Scientist: The target is a DivIVA domain-containing protein from Actinomycetota.

Target sequence: MRFRKVGALGRGYDVGQVDAFIARALGGGVSSAEIRSVGFDLRLGGYQVSAVDAALDRLEDDALNGEREGDRRGLGERGFVRDVTAQAQVLRARLARPHGDRFARGSMWERAYDVEQVDLLCDDIAEYFDGGTALSPDDLRGAVFATRRGSRGYSERAVDRFVDRVVAVMGRVS

Starting binder: SEEKEKYREILKSLITQANVQLMITERFMRKAKEKMKNSSGEERKKLEKRLEKLEKIYKKLEKLYIKLKKMLEKA

Folding the sequences together gives this model.
């Protein structure tokens, strides 16, 4: 970036000082506060003050916007981590129940899922959360359970809602 | 005993927490790497610094995860 110089008898900013600062600022080594406070010596035949000041104003605005965007991203990411971790902990708590006791049983007239088959899938889900196995949303969506009648099986609604929640967490961490 | 089982459940909860945070950190690293493919100059330097920070966080979480797994094996 080059600036117009004043005439030989005019006073303007020291060319070397401006060039060094601008080079450092364009390289990302300068904060918005540093740009706001910078000063340069006046020299005969130096850079036109108004041209340099306009460029500094623009550089300051660009630096400030980048700083604010970084702050917003950091806050959003911490919230995301907290929220997904909390979701995973709720699901893990269900998985900690003993086999046969992970979900409500079906009512007398409902179709229900085979308890053992659901519990085996839940064991795989627990290992996924613990980092011991790879599992995908498609693996869960493709799971098929034998049908049982009433209280001989787990409520289909309870199991389906749980699986949907696991798939949602998988999507947030992948 | 009941106390040992409570301790084991606490460890499993912490292992899940560490592993979930490892997966999220990997996601952030992948997204940063994707943005770097189409970046240059100052934008790229910022992304490289962010990736370096994320890698440090990942290594700390990985150490914690491994420690928790070992503690569970001994419980």
């Amino acid at each position: 970036m080059r600036f117009r110089k004043v005439g030989a008898l005019g006073r303007g900013y020291d060319v070397g000082q401006v060039d060094a600062f601008i080079a450092r600022a364009l390289g990302g080594g300068v904060s918005s506060a540093e740009i706001r406070s910078v000063g340069f010596d006046l020299r005969l035949g130096g850079y036109q003050v108004s041209a340099v000041d306009a460029a500094l104003d623009r550089l300051e605005d660009d630096a400030l916007n980048g700083e604010r965007e970084g702050d917003r991203r950091g806050l959003g990411e911490r919230g995301f981590v907290r929220d997904v971790t909390a979701q995973a902990q709720v699901l893990r708590a269900r998985l900690a129940r003993p086999h046969g006791d992970r979900f409500a049983r079906g009512s007398m007239w409902e179709r229900a899922y085979d308890v053992e088959q659901v519990d085996l899938l839940c064991d795989d889900i627990a290992e996924y959360f613990d980092g011991g196995t790879a599992l995908s949303p498609d693996d869960l969506r493709g799971a098929v359970f034998a049908t049982r009648r009433g209280s001989r099986g787990y409520s289909e609604r309870a199991v389906d809602r749980f699986v949907d929640r696991v798939v949602a967490v998988m999507g947030r961490v992948s | 005993s009941e106390e040992k089982e409570k301790y084991r459940e606490i460890l499993k909860s912490l292992i899940t927490q560490a592993n979930v945070q490892l997966m999220i950190t990997e996601r952030f690293m992948r997204k940063a790497k994707e943005k770097m493919k189409n970046s240059s100059g100052e934008e790229r330097k910022k992304l490289e610094k962010r990736l370096e920070k994320l890698e440090k966080i990942y290594k700390k979480l990985e150490k914690l995860y491994i420690k928790l797994k070992k503690m569970l094996e001994k419980a």

The structures are predictions, and every binding outcome is computed from them rather than measured.

What happens with Tyr65Leu? In the binder's second helix, Tyr65 rests against target Asp130 and hydrogen-bonds to its backbone.

Colleague: Computed binding holds about level, so the starting design remains the running best. Leu65 makes no lasting contact, but binder Lys69 picks up a bond to that backbone and binder Asn19 settles against target Phe129, which may compensate.

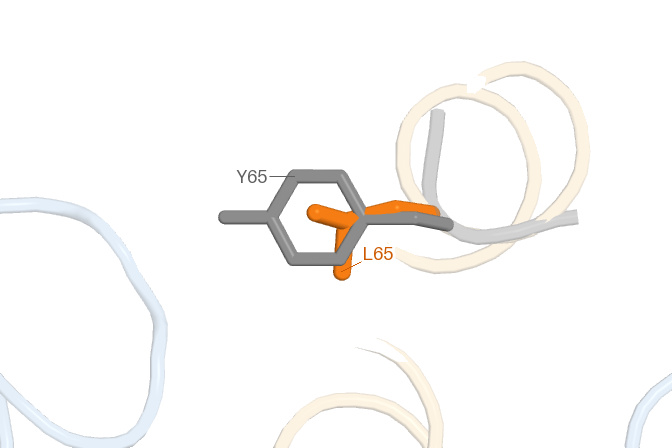
Tyr65Leu, with the old side chain gray and the new one orange; target residues, blue in other close-ups, are too distant to appear. Dashes in these pictures mark polar contacts in a single prediction; the text goes by what most predictions agree on, which may be fewer bonds.

Scientist: And Arg27Tyr, in the first helix? The arginine hydrogen-bonds to the target backbone at Gly171, Arg172 and Ser174.

Colleague: Predicted binding is essentially unchanged, and Arg27 stays. The tyrosine lies against target Phe80, Val173 and Ser174, while binder Arg30 bonds to the Val173 backbone. These contacts seem to offset the lost hydrogen bonds.

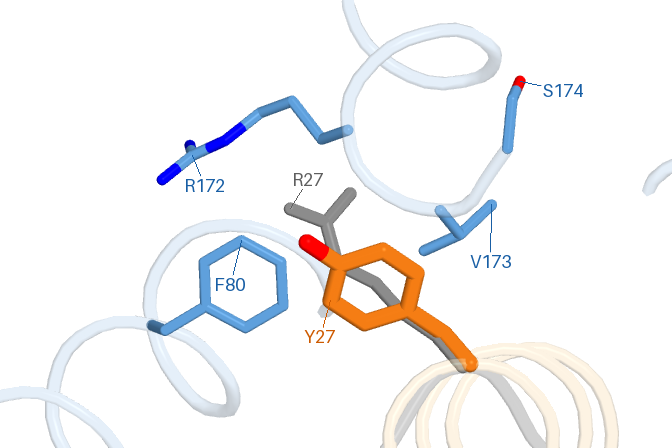
Arg27Tyr beside target Phe80, Arg172, Val173 and Ser174.

Scientist: Lys12Ala shortens a first-helix residue that only grazes target Arg92 and Asp130. What follows?

Colleague: Neither a predicted gain nor a loss, so it is set aside. Ala12 just brushes Asp130, and binder Thr16 adds contact with target Ala88. The lysine probably contributes little here.

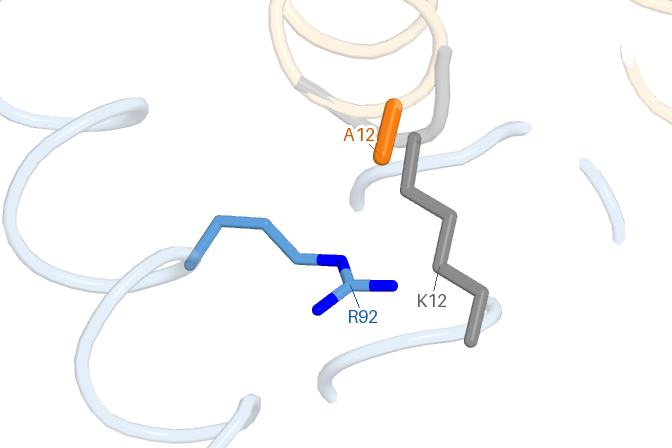
Lys12Ala near target Arg92.

Scientist: What about Arg30Trp? This first-helix arginine lightly touches Val173 and Ser174 at the end of the target chain.

Colleague: Computed binding goes down, and the mutation is dropped. Trp30 finds no stable partner, binder Arg27 loses its bond to target Gly171, and binder Lys12 sits near the similarly charged target Arg92. A flexible, positive side chain may suit the chain end better than a bulky ring.

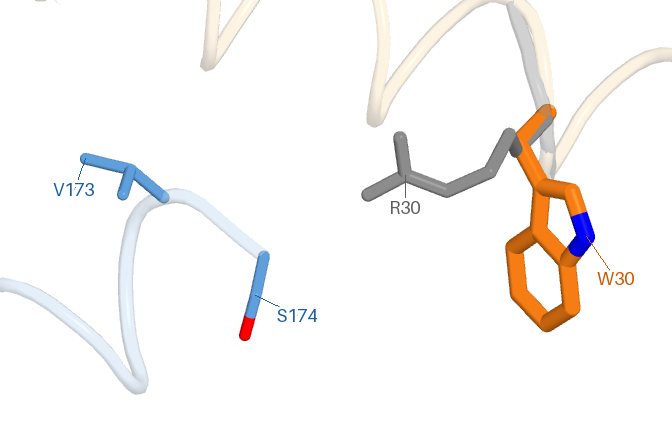
Arg30Trp with target Val173 and Ser174.

Scientist: Val20, in the middle of the first helix, sits against target Val84. How does Val20Glu fare?

Colleague: It brings a large predicted loss, so Val20 stays. The variant cannot be placed reliably on the target, leaving its contacts unknown. The likely problem is burying a charge against a nonpolar surface, where glutamate sheds water without finding a partner.

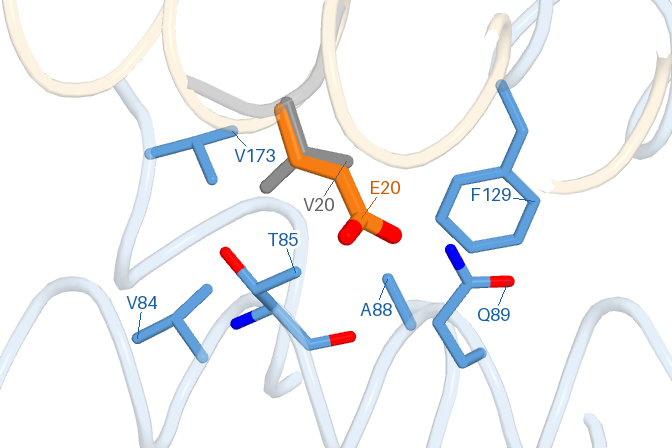
Val20Glu overlaid on the earlier pose, among target Val84, Thr85, Ala88, Gln89, Phe129 and Val173.

Scientist: Arg50, in the second helix, forms a salt bridge with target Glu77 and lies close to target Arg73. What does Arg50His do?

Colleague: It is predicted to boost binding, and this variant becomes the running best. His50 hydrogen-bonds to Glu77 and leans on Arg73. Being mostly neutral, histidine plausibly relieves the repulsion between the arginines while keeping a polar link to the glutamate.

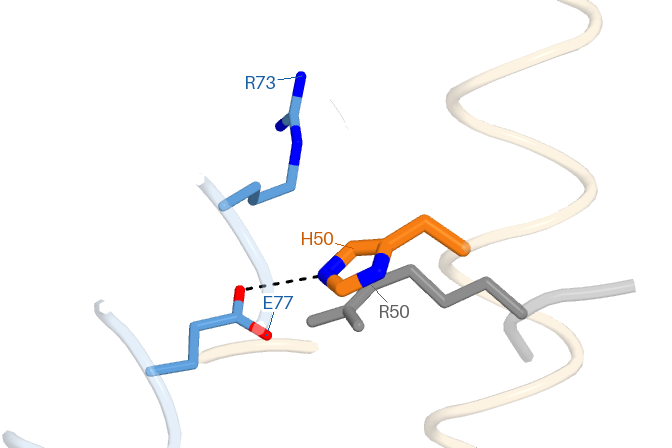
Arg50His with target Arg73 and Glu77.

Scientist: With His50 in place, binder Arg30 just skims target Ser174. What comes of Arg30Thr?

Colleague: A predicted loss, so Arg30 is retained. Thr30 has no persistent contact, and the contacts alone don't explain the drop. Both threonine and tryptophan remove a positive charge, so a longer-range attraction, perhaps to the target's terminal carboxylate, could matter.

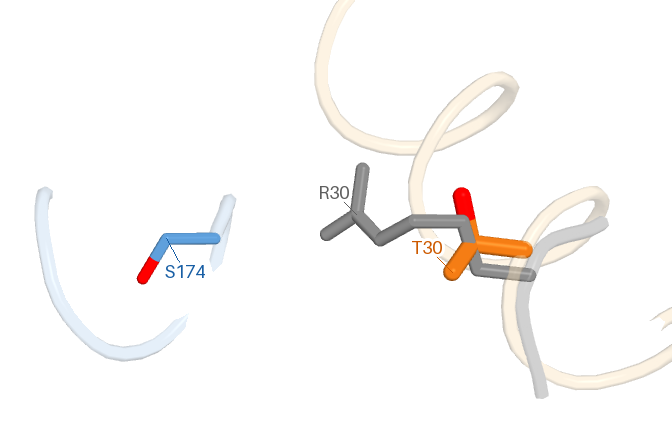
Arg30Thr near target Ser174.

Scientist: How about Tyr65Trp, where the binder's tyrosine bonds to the backbone of target Asp130?

Colleague: Computed binding hardly moves, and the tyrosine stays. Trp65 keeps that bond and adds contact with target Gly131. Since leucine is also tolerated, this position appears undemanding.

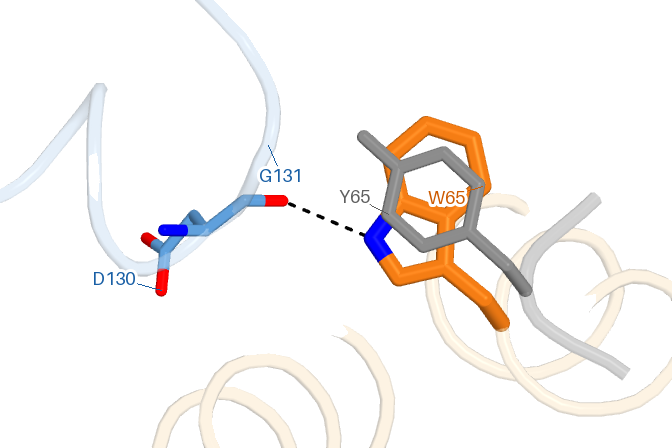
Tyr65Trp beside target Asp130 and Gly131.

Scientist: Asn19, in the first helix, hydrogen-bonds to the backbone of target Tyr128 and Phe129 and touches Asp130. And Asn19Asp?

Colleague: Computed binding goes down sharply, and the mutation is rejected. No dependable bound arrangement emerges. Asparagine's amide can donate hydrogen bonds to backbone carbonyls, whereas aspartate cannot. Despite its similar shape, it probably forfeits those bonds and repels Asp130 too.

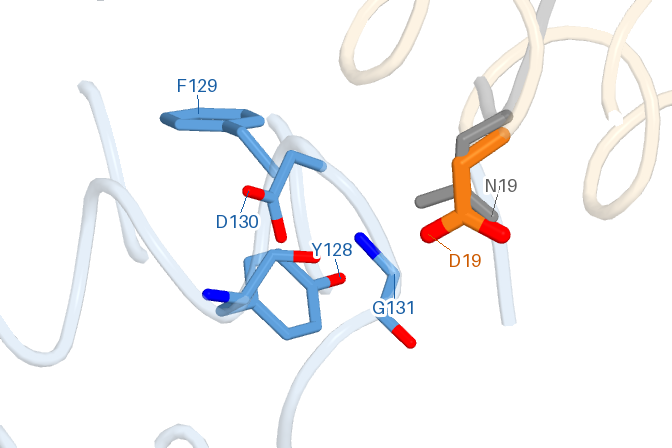
Asn19Asp overlaid on the earlier pose, with target Tyr128, Phe129, Asp130 and Gly131.

Scientist: Leu47, in the second helix, has no regular contact with the target. What is the result of Leu47Trp?

Colleague: Predicted binding is much the same, so Leu47 remains. Trp47 reaches target Arg73, while binder Arg27 loses its bond to the backbone of target Ser174. The two changes may cancel.

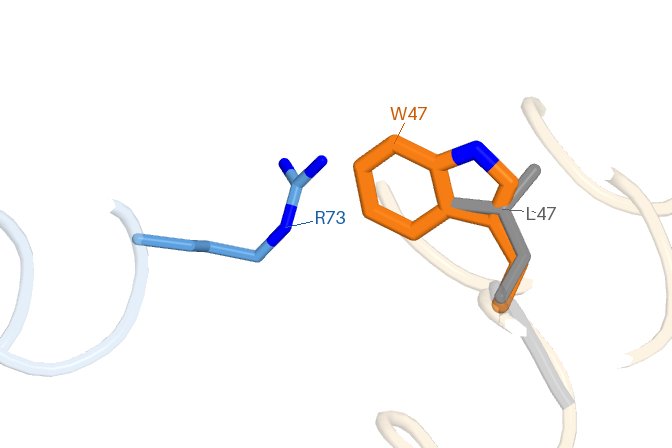
Leu47Trp beside target Arg73.

Scientist: Lys35, in the first helix, also lacks a regular target contact. What is the result of Lys35Glu?

Colleague: Computed binding goes up, and Glu35 joins His50 in the running best. It forms a salt bridge with target Arg73, which now also hydrogen-bonds to His50. Farther off, binder Lys12 meets target Arg92. Reversing the charge likely attracts Arg73 and helps position it beside the histidine.

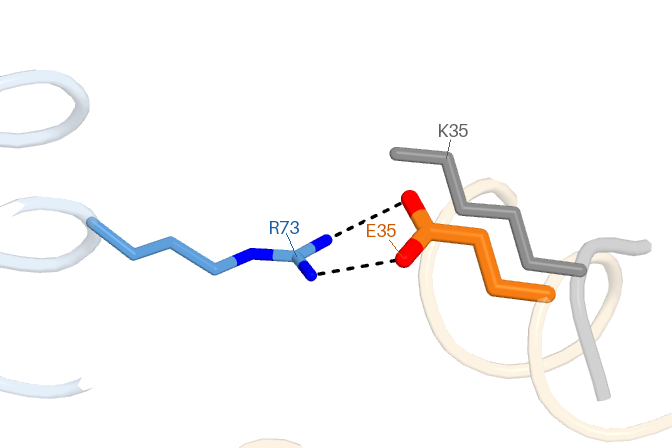
Lys35Glu with target Arg73.

Scientist: Ile15, in the first helix, lies against target Asp130. Does Ile15Leu change anything?

Colleague: The prediction is about even, and Ile15 is kept. Leucine makes the same contact, suggesting that either branching pattern fits here.

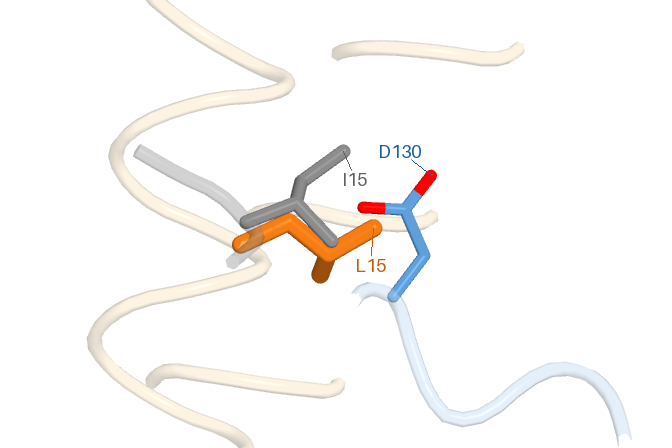
Ile15Leu next to target Asp130.

Scientist: And Met23Ile? This first-helix methionine nestles against target Tyr128 and Val173.

Colleague: That is predicted to diminish binding, so Met23 stays. Ile23 touches Val173 but not Tyr128. Hydrogen bonds from binder Thr16 to target Asp130 and from binder Arg27 to target Gly171 also disappear, although binder Glu9 gains a salt bridge with target Arg92. The shorter, branched isoleucine probably lacks methionine's reach and shifts how the helix sits.

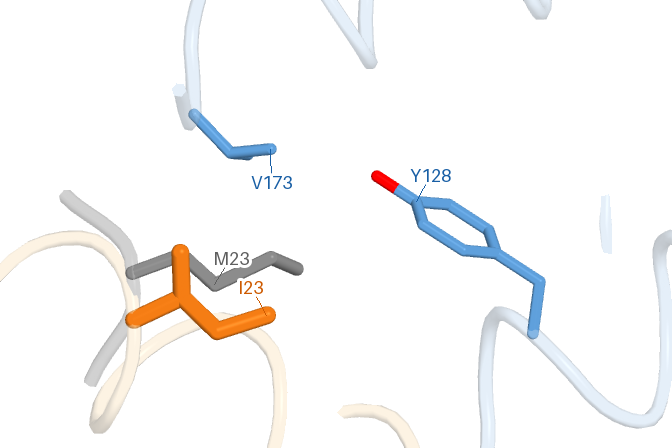
Met23Ile with target Tyr128 and Val173.

Scientist: Glu42, in the second helix, has no consistent target partner. What does Glu42Lys do?

Colleague: It leaves computed binding roughly where it is and isn't carried forward. Lys42 only skims target Ala25, Leu26, Gly28 and Asp62, presumably too loosely to matter, and binder Lys12 loses contact with target Arg92.

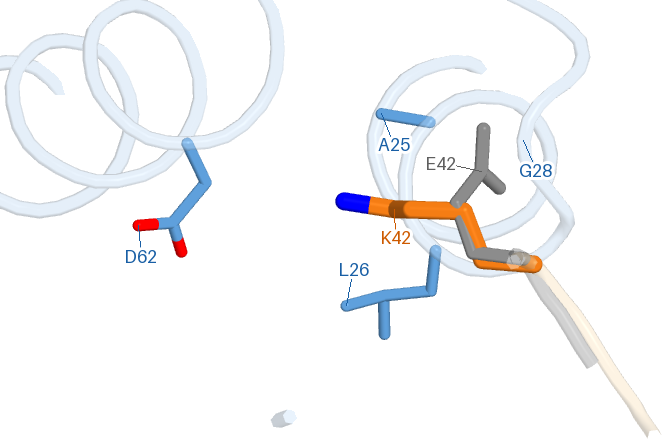
Glu42Lys near target Ala25, Leu26, Gly28 and Asp62.

Scientist: What about Lys69Gln, where the second-helix lysine makes glancing contact with target Asp130?

Colleague: No real change is predicted, and the running best stands. Gln69 touches Asp130 just as faintly, so the positive charge seems dispensable.

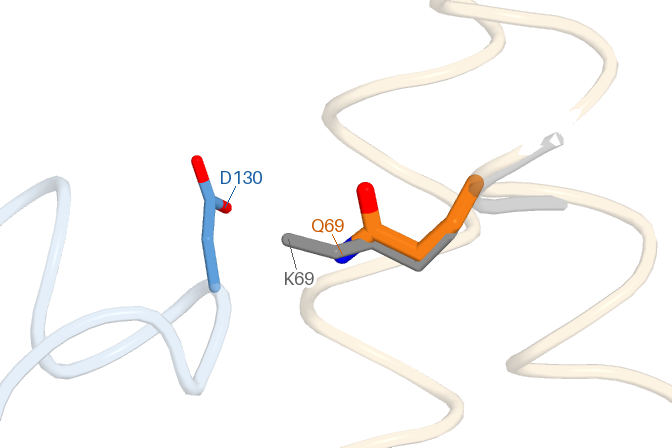
Lys69Gln near target Asp130.

Scientist: Which design is best overall?

Colleague: The one carrying Arg50His and Lys35Glu, which together give a large predicted gain over the start and a confidently modelled interface.

Final binder: SEEKEKYREILKSLITQANVQLMITERFMRKAKEEMKNSSGEERKKLEKHLEKLEKIYKKLEKLYIKLKKMLEKA

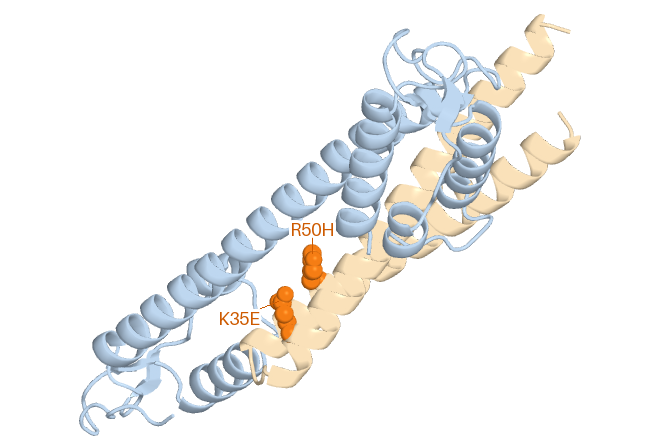
The final complex, with the target pale blue, the binder pale orange, and the Arg50His and Lys35Glu side chains as orange spheres.

Scientist: So what does this target want from a binder?

Colleague: The predictions favor a first helix with a nonpolar center. Binder Val20, Met23, Ile24 and Phe28 face the patch formed by target Phe80, Val81, Val84, Tyr128 and Val173, with a long, flexible side chain preferred at 23. Beside them, binder Asn19 supplies a neutral hydrogen-bond donor to the target backbone, while Ser13 and Thr16 bond to target Gln89 and Asp130, respectively. The case for Ser13, Thr16, Ile24 and Phe28 rests on modelled contacts alone.

Around target Arg73, the predictions favor an acid at binder position 35 and a mostly neutral hydrogen-bonding residue at 50. Near the target's chain end, they favor keeping binder Arg30, while position 27 accepts arginine or tyrosine. Binder positions 12, 15, 42, 47, 65 and 69 tolerate the mutations tried, without predicted benefit. The changes to avoid in the binder are a negative charge at 19 or 20, isoleucine at 23, and tryptophan or threonine at 30.